The starting design is a 63-residue minibinder that lays its second helix across a MarR family winged helix-turn-helix transcriptional regulator from Algihabitans. All structures and binding effects described here are computed predictions, not measurements.

Target sequence: MNPTPAAETLAEPSEDSTDGERAHGLQFEGVGARLREAYRLYMKALQDRLADENVPIGLWYFLCALWQEDGVSQRELSRRVGTVEPTAVGVLAQMERRGWVVRDRDPNDQRRRVVFLTDKGRDLRDRLKPVFESMEQPEVLGLAGQDLTLLCDLLEKLSRSVERSRLLRGI

Starting design: MLEEFMESLNDQQRNDLRILMWMVIDDPDDPEVQRLLRDFLREVGLSEEEIEEVIREGKVYWR

Computed backbone of the complex, before any changes:
């Protein structure tokens, strides 16, 4: 018995999940570990494609948040992305250097500073549409049609259930 | 060390780590980005030796 499965026994979720020092023995660990690894690899694929467009992956979450709603404070943006405020300050400084955002006073409360997308920042979403479309292709995902739809449905169900579970604990 | 460290963090801290590591990977010569990552790691309690190890492993993990 080969303790490290040979390459011929690839990708099959079999009882042979108990191997070696990197993947030895029980290399699984349930849904959390799988989600973490799949997300990491998906983001690497996205990073490669964003690099072709000269868009740093480190700015991605903040771009997404601002495309959904700009005119928000740094503090609110940090909260929406789920980071501490110093992280948001650093990301926004890089976005500002690229001409994607400006920071200005809130027209309704001059004590507040808010972040607005520039035209260049808004246009970037349209420029990146082919990137998003390419990430949905079978050569990236290995899934298509009903299998992809099912995965997305299951991920949404999982997300709702986990969030409900956290709220019930009072966290 | 990296995966064990990440398991000790809450969700927000893991998100910060990922974003800061991406910023360092994207722009390794920016001293402000380096400082932000290192300040974060100190705040969550790592020694200077542990900080260097986490950064080294993270550059492989997220690259």
């Amino acid at each position: 018995m080969n303790p490290t499965p040979a390459a011929e026994t690839l990708a099959e979720p079999s009882e042979d999940s108990t191997d070696g020092e990197r993947a030895h023995g029980l290399q699984f660990e349930g849904v959390g570990a799988r989600l973490r690894e799949a997300y990491r690899l998906y983001m690497k694929a996205l990073q490669d494609r964003l690099a072709d467009e000269n868009v740093p992956i480190g700015l991605w979450y903040f771009l997404c948040a601002l495309w959904q709603e700009d005119g928000v404070s740094q503090r609110e943006l940090s909260r929406r992305v789920g980071t501490v405020e110093p992280t948001a300050v650093g990301v926004l400084a890089q976005m500002e250097r690229r001409g994607w955002v400006v920071r200005d006073r809130d027209p309704n409360d001059q004590r507040r500073r808010v972040v607005f997308l520039t035209d260049k920042g808004r246009d970037l979403r349209d420029r990146l549409k082919p990137v998003f479309e390419s990430m949905e292709q079978p050569e990236v995902l290995g899934l298509a049609g009903q299998d992809l739809t099912l995965l997305c449905d299951l991920l949404e169900k999982l997300s709702r259930s986990v969030e409900r579970s956290r709220l019930l604990r009072g966290i | 060390m990296l995966e064990e460290f990440m398991e000790s963090l809450n969700d927000q801290q893991r998100n910060d780590l990922r974003i800061l590591m991406w910023m360092v990977i994207d722009d390794p010569d920016d001293p402000e980005v380096q400082r932000l990552l290192r300040d974060f790691l100190r705040e969550v309690g790592l020694s200077e030796e542990e900080i260097e190890e986490v950064i080294r492993e993270g550059k492989v993990y997220w690259r």

The binder's second helix runs from the target's Val81–Val84 segment, past its Tyr61 and Thr87, to its Pro56. On the flanks, binder Glu7 and Asp30 form salt bridges with target Arg36 and Arg97, respectively. Each mutant is made from the best design so far, called the parent sequence, and is compared with it.

The first mutation, M23G, removes a binder side chain that rests on the target's Gly90, Val91 and Gln94. Against the target, this mutant shows a large predicted loss in affinity. No reliable binding pose emerges. Glycine probably both empties a nonpolar contact and loosens the helix.

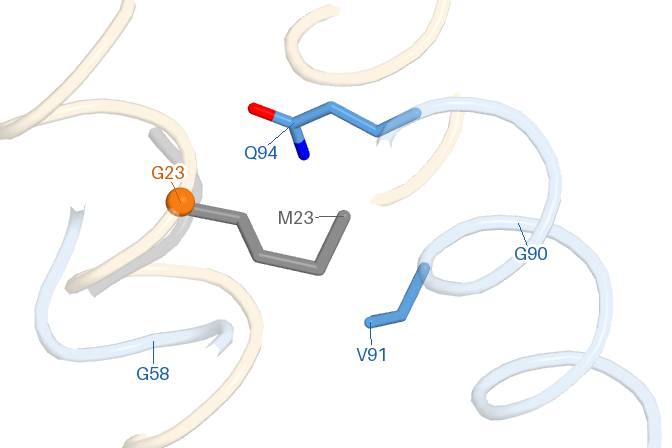
M23G beside target Gly90, Val91 and Gln94, with the old side chain in gray, the new one in orange and target residues in blue. These views use one predicted model apiece and draw its polar contacts as dashes; only those that persist from model to model count as bonds in the text.

Binder Asp26 touches target Pro56 and hydrogen-bonds to the backbone of Ile57 and Gly58. For the D26W mutant, predicted affinity rises sharply. The binder shifts, its Arg18 eases away from target Tyr61, and the indole lies against target Ala51, Asn54, Val55 and Pro56. Covering this largely nonpolar patch seems to be worth more than the lost hydrogen bonds. D26W enters the parent sequence.

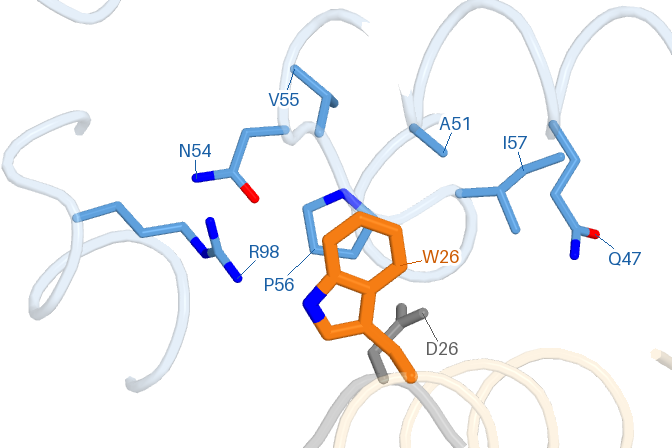
D26W with target Ala51, Asn54, Val55 and Pro56.

Consider W22F, which shrinks a binder ring lying against target Met43, Ile57, Gly58 and Tyr61. It is expected to weaken binding greatly, and the mutant cannot be placed with confidence. Phenylalanine is still aromatic, but may be too small to span this surface.

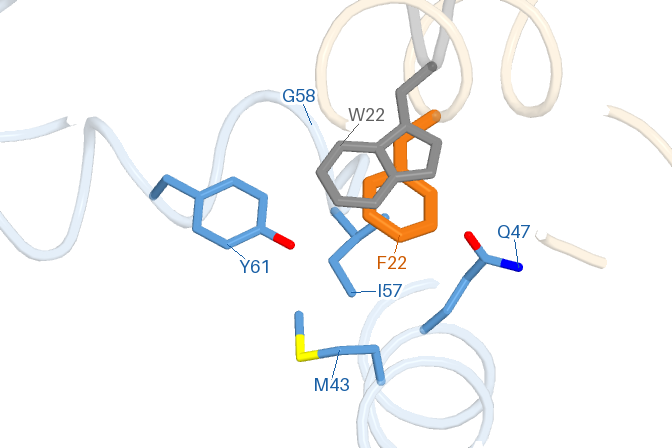
W22F with target Met43, Ile57, Gly58 and Tyr61.

D16Y replaces a binder aspartate that contacts target Thr83 and Val84 and hydrogen-bonds to both the Val84 backbone and Thr87. The computed result is a large loss in affinity, with no dependable pose. A bulky ring probably cannot fit where a short side chain reaches the loop backbone.

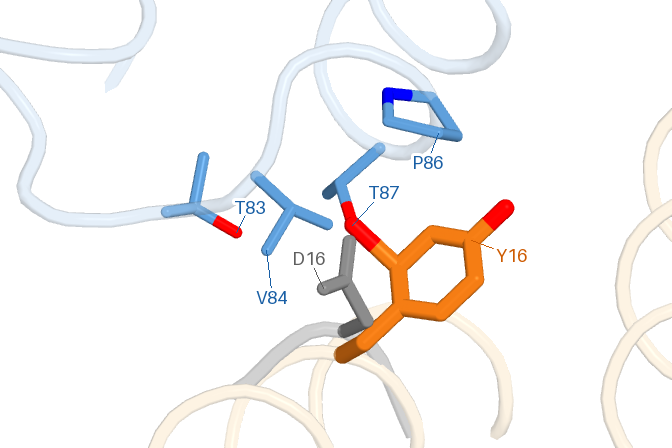
D16Y with target Thr83, Val84 and Thr87.

The binder's own Tyr61, in its fourth helix, only grazes target Arg40. For the Y61F mutant, predicted affinity stays about level. The phenylalanine rests against Arg40, suggesting that the hydroxyl contributes little, and the parent sequence keeps its tyrosine.

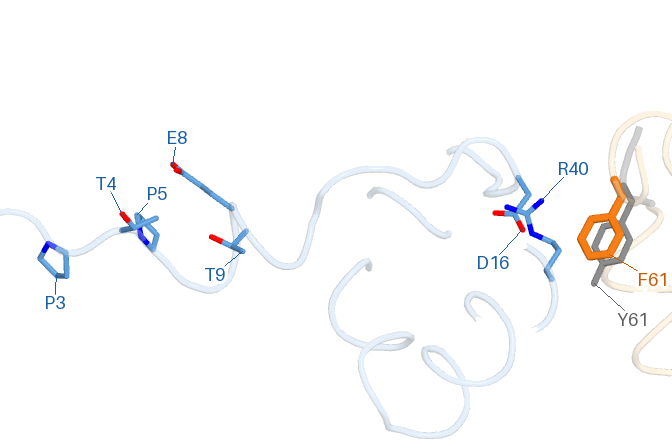
Binder mutation Y61F with target Arg40 and residues near the target's N-terminus.

L36A trims a leucine in the binder's third helix that sits against target Gly90. It is predicted to worsen binding considerably. Alanine just brushes target Pro86, and as the pose shifts, binder Met23 leaves target Val91 for Gly58 and Leu59. The leucine may therefore brace the binder in a favorable orientation.

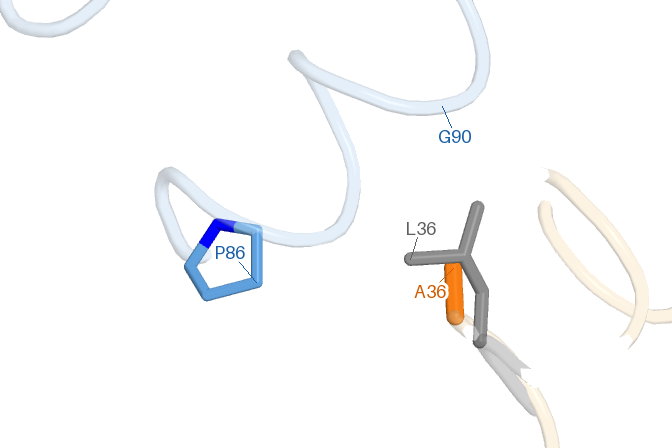
L36A with target Pro86 and Gly90.

R18E reverses the charge of a binder residue that now makes only glancing contact with target Tyr39 and Tyr61. The mutant shows essentially no change in computed affinity and is set aside. Glutamate lies against Tyr39 and hydrogen-bonds to it, while a shift in pose lets the backbone of binder Tyr61 and Trp62 bond to target Lys44 and Gln47, respectively. These additions do not by themselves explain the level outcome.

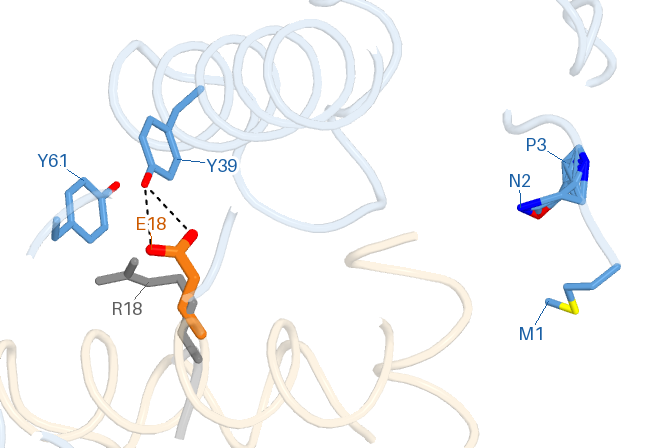
R18E with target Tyr39 and Tyr61.

R18Q puts a neutral amide in place of the same loosely engaged arginine. Relative to the parent sequence, predicted affinity rises. Glutamine also hydrogen-bonds to target Tyr39, and the pose shifts to give the same two backbone bonds seen with glutamate. The difference may be that glutamine makes these contacts without the cost of drawing a charge out of water. R18Q is carried forward.

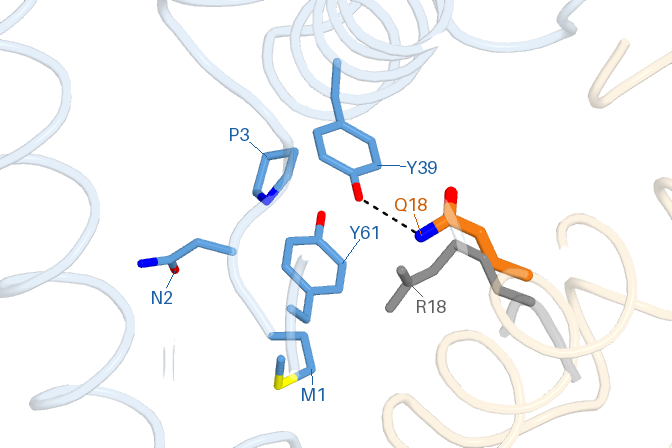
R18Q with target Tyr39 and Tyr61.

Consider I19N, at a binder position that lies against target Tyr61 and Thr87. This mutation is expected to impair binding severely, and it leaves the pose uncertain. An amide of similar size is presumably a poor substitute for a branched hydrocarbon in the middle of the interface.

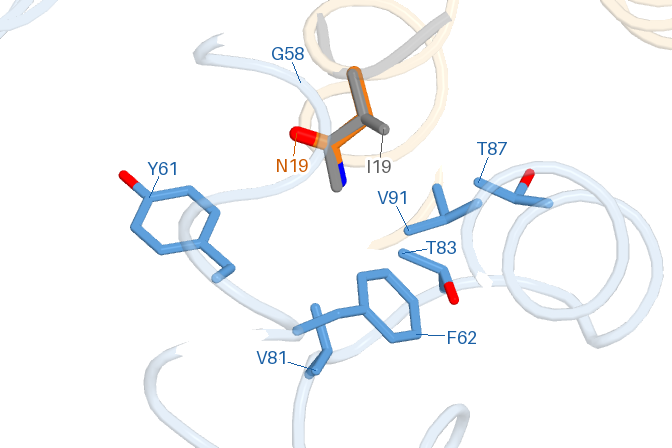
I19N, laid onto the pose of the parent sequence, with target Tyr61, Phe62 and Thr87.

L20Y enlarges the neighboring binder leucine, which touches target Thr87. The mutant shows a predicted loss in affinity. Tyrosine keeps that contact and adds a hydrogen bond to Thr87, while binder Gln12 reaches target Val84. The pose shifts, however, so accommodating the ring may cost more than the new contacts return.

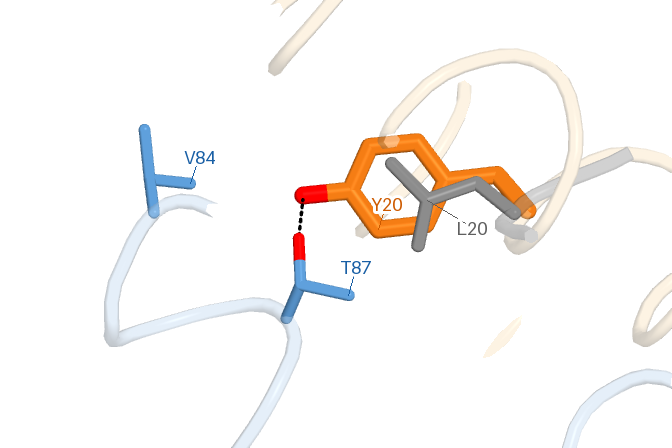
L20Y with target Val84 and Thr87.

W26D returns binder position 26 to aspartate, removing the indole from target Ala51, Asn54, Val55 and Pro56. For this mutant, computed affinity falls steeply. Aspartate still touches Pro56 and recovers its bonds to the backbone of target Ile57 and Gly58, while the bond from binder Trp62 to target Gln47 disappears. The reversal supports the view that broad nonpolar coverage matters more here than those backbone bonds.

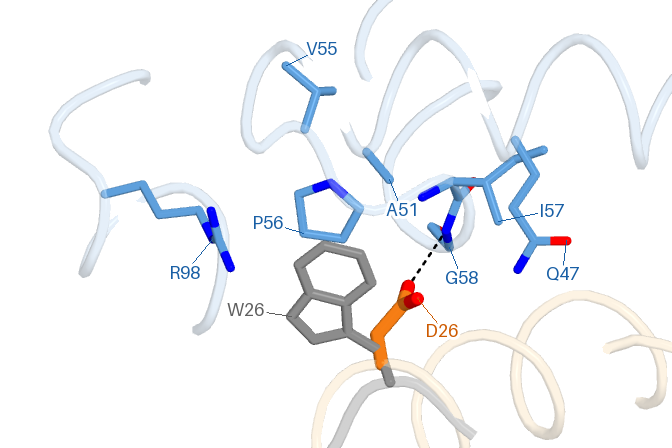
W26D with target Ala51, Val55, Pro56, Ile57 and Gly58.

Consider N15Q and D16S together. Binder Asn15 hydrogen-bonds to the backbone of target Val81 and Gly82, while Asp16 contacts Thr83 and bonds to the Val84 backbone and Thr87. The pair is predicted to improve binding. Gln15 keeps the Val81 bond and lies against target Tyr61 and Gly82, and Ser16 keeps the Val84 bond and touches Thr87. Elsewhere, binder Phe40 meets target Val84, binder Leu36 moves from Pro86 to Gly90, and binder Gln12 loses a bond to the Thr83 backbone. Longer reach at one position and a smaller, uncharged group at the other may fit the loop better, though neither can be credited alone. Both join the parent sequence.

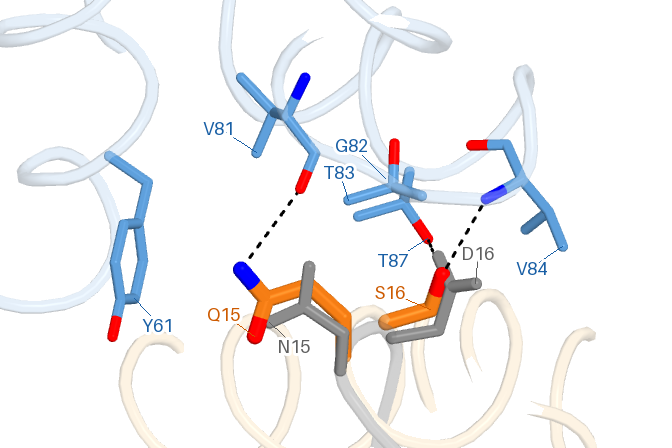
N15Q and D16S with target Tyr61, Val81, Gly82, Val84 and Thr87.

I19H alters the binder isoleucine, now nestled against target Gly58, Tyr61 and Thr87. The modelled outcome is a large loss in affinity. Histidine contacts Gly58, Tyr61, Phe62 and Thr83 but leaves Thr87, and binder Gln12 and Gln15 lose their respective holds on target Gly82 and the Val81 backbone. As with asparagine, a polar group seems ill suited to this site, even when it touches more residues.

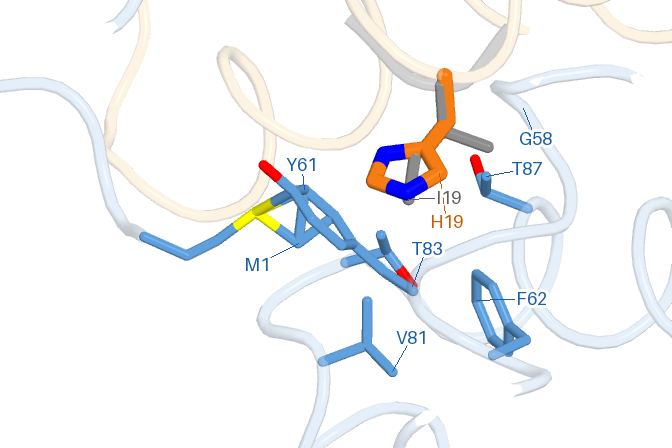
I19H with target Gly58, Tyr61, Phe62, Thr83 and Thr87.

S16Y and Q18Y replace two binder hydrogen-bond partners: Ser16, which engages the target's Val84 backbone and touches Thr87, and Gln18, which engages Tyr39. For the double mutant, predicted affinity drops sharply, and no credible pose is found. Tyrosine at position 16 had the same effect on its own, so it may account for the result, leaving Q18Y unresolved.

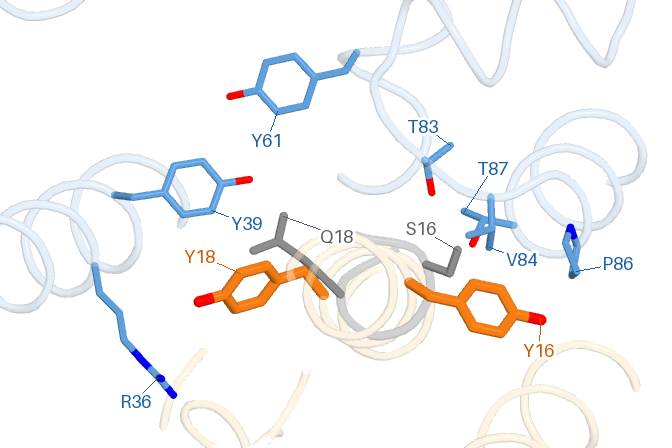
S16Y and Q18Y with target Tyr39, Val84 and Thr87.

Q15N with W22F shortens two binder side chains: Gln15, which contacts target Tyr61, Val81 and Gly82, and Trp22, which covers Met43, Ile57, Gly58 and Tyr61. The combination is expected to worsen binding greatly. Asn15 is left with a bond to the Gly82 backbone, and Phe22 exchanges Met43 for Gln47. Binder Gln18 gains a bond to target Tyr61, but binder Glu3 approaches the like-charged target Glu12. Given its earlier result, W22F is a likely contributor, although Q15N may share the cost.

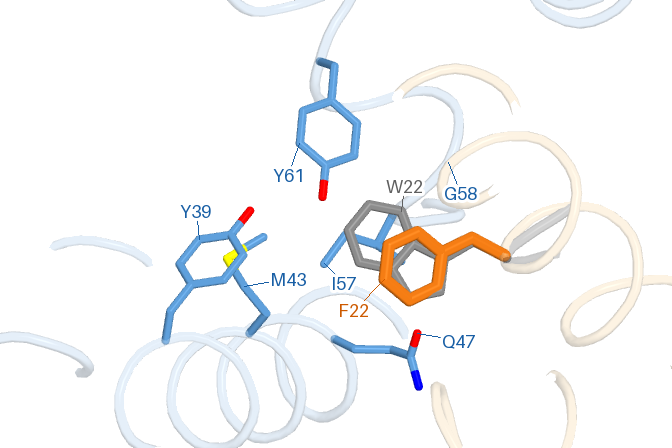
W22F with target Met43, Gln47, Ile57, Gly58 and Tyr61.

Q12A truncates a binder glutamine that rests on target Gly82 and Thr83. Computed affinity shows little or no change. Alanine still touches Thr83, so the rest of the side chain appears dispensable. The parent sequence is retained.

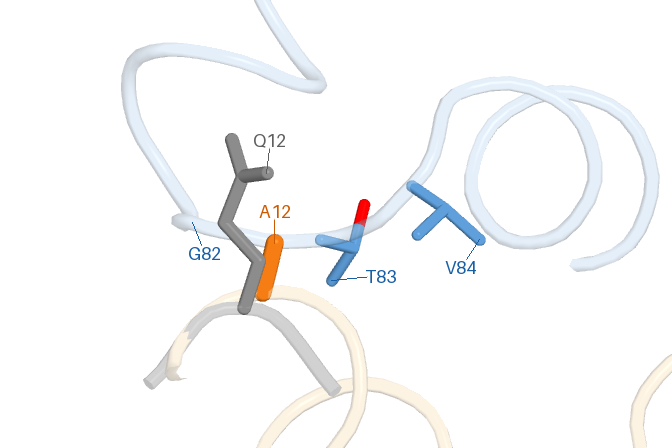
Q12A with target Gly82 and Thr83.

Q12N and Q15D change both binder glutamines at this loop, Gln12 on target Gly82 and Thr83, and Gln15 on Tyr61, Gly82 and the Val81 backbone. For this mutant, predicted affinity falls. Asn12 preserves both contacts, whereas Asp15 only skims Val81 and Gly82, and a new salt bridge between binder Glu3 and target Arg36 does not compensate. Since position 12 tolerates alanine, Q15D is the likelier cause: aspartate is shorter and cannot donate a hydrogen bond to a backbone carbonyl.

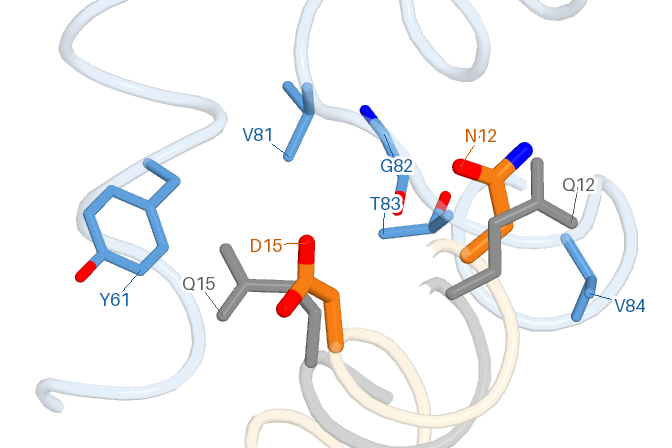
Q12N and Q15D with target Tyr61, Val81, Gly82 and Thr83.

The best design overall carries N15Q, D16S, R18Q and D26W. It is predicted to bind far better than the starting design, and its interface is modelled with confidence.

Final design: MLEEFMESLNDQQRQSLQILMWMVIWDPDDPEVQRLLRDFLREVGLSEEEIEEVIREGKVYWR

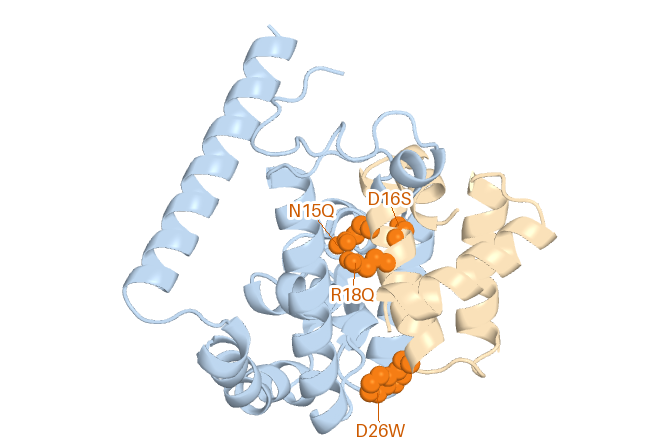
The whole final complex, with the target in pale blue, the binder in pale orange and the side chains that differ from the start as orange spheres.

The predictions favor a binder whose second helix presents a substantial nonpolar face to this target. That means tryptophan at position 26 over the target's Ala51–Pro56 patch, tryptophan at 22 against Met43, Ile57, Gly58 and Tyr61, and isoleucine at 19 between Tyr61 and Thr87. Binder Met23 on target Val91 and Gln94 and Leu20 on Thr87 complete the face, supported from the third helix by Leu36 on Gly90.

Beside this face, the predictions favor uncharged hydrogen-bonding side chains: glutamine at binder position 18 for target Tyr39, and glutamine at 15 paired with serine at 16 for the backbone of Val81 and Val84. Binder positions 12 and 61 appear more forgiving. The changes to avoid are smaller side chains at 22, 23, 26 or 36, polar ones at 19, tyrosine at 16 or 20, and probably aspartate at 15. An added hydrogen bond or salt bridge is not enough to raise predicted affinity when the surrounding fit suffers.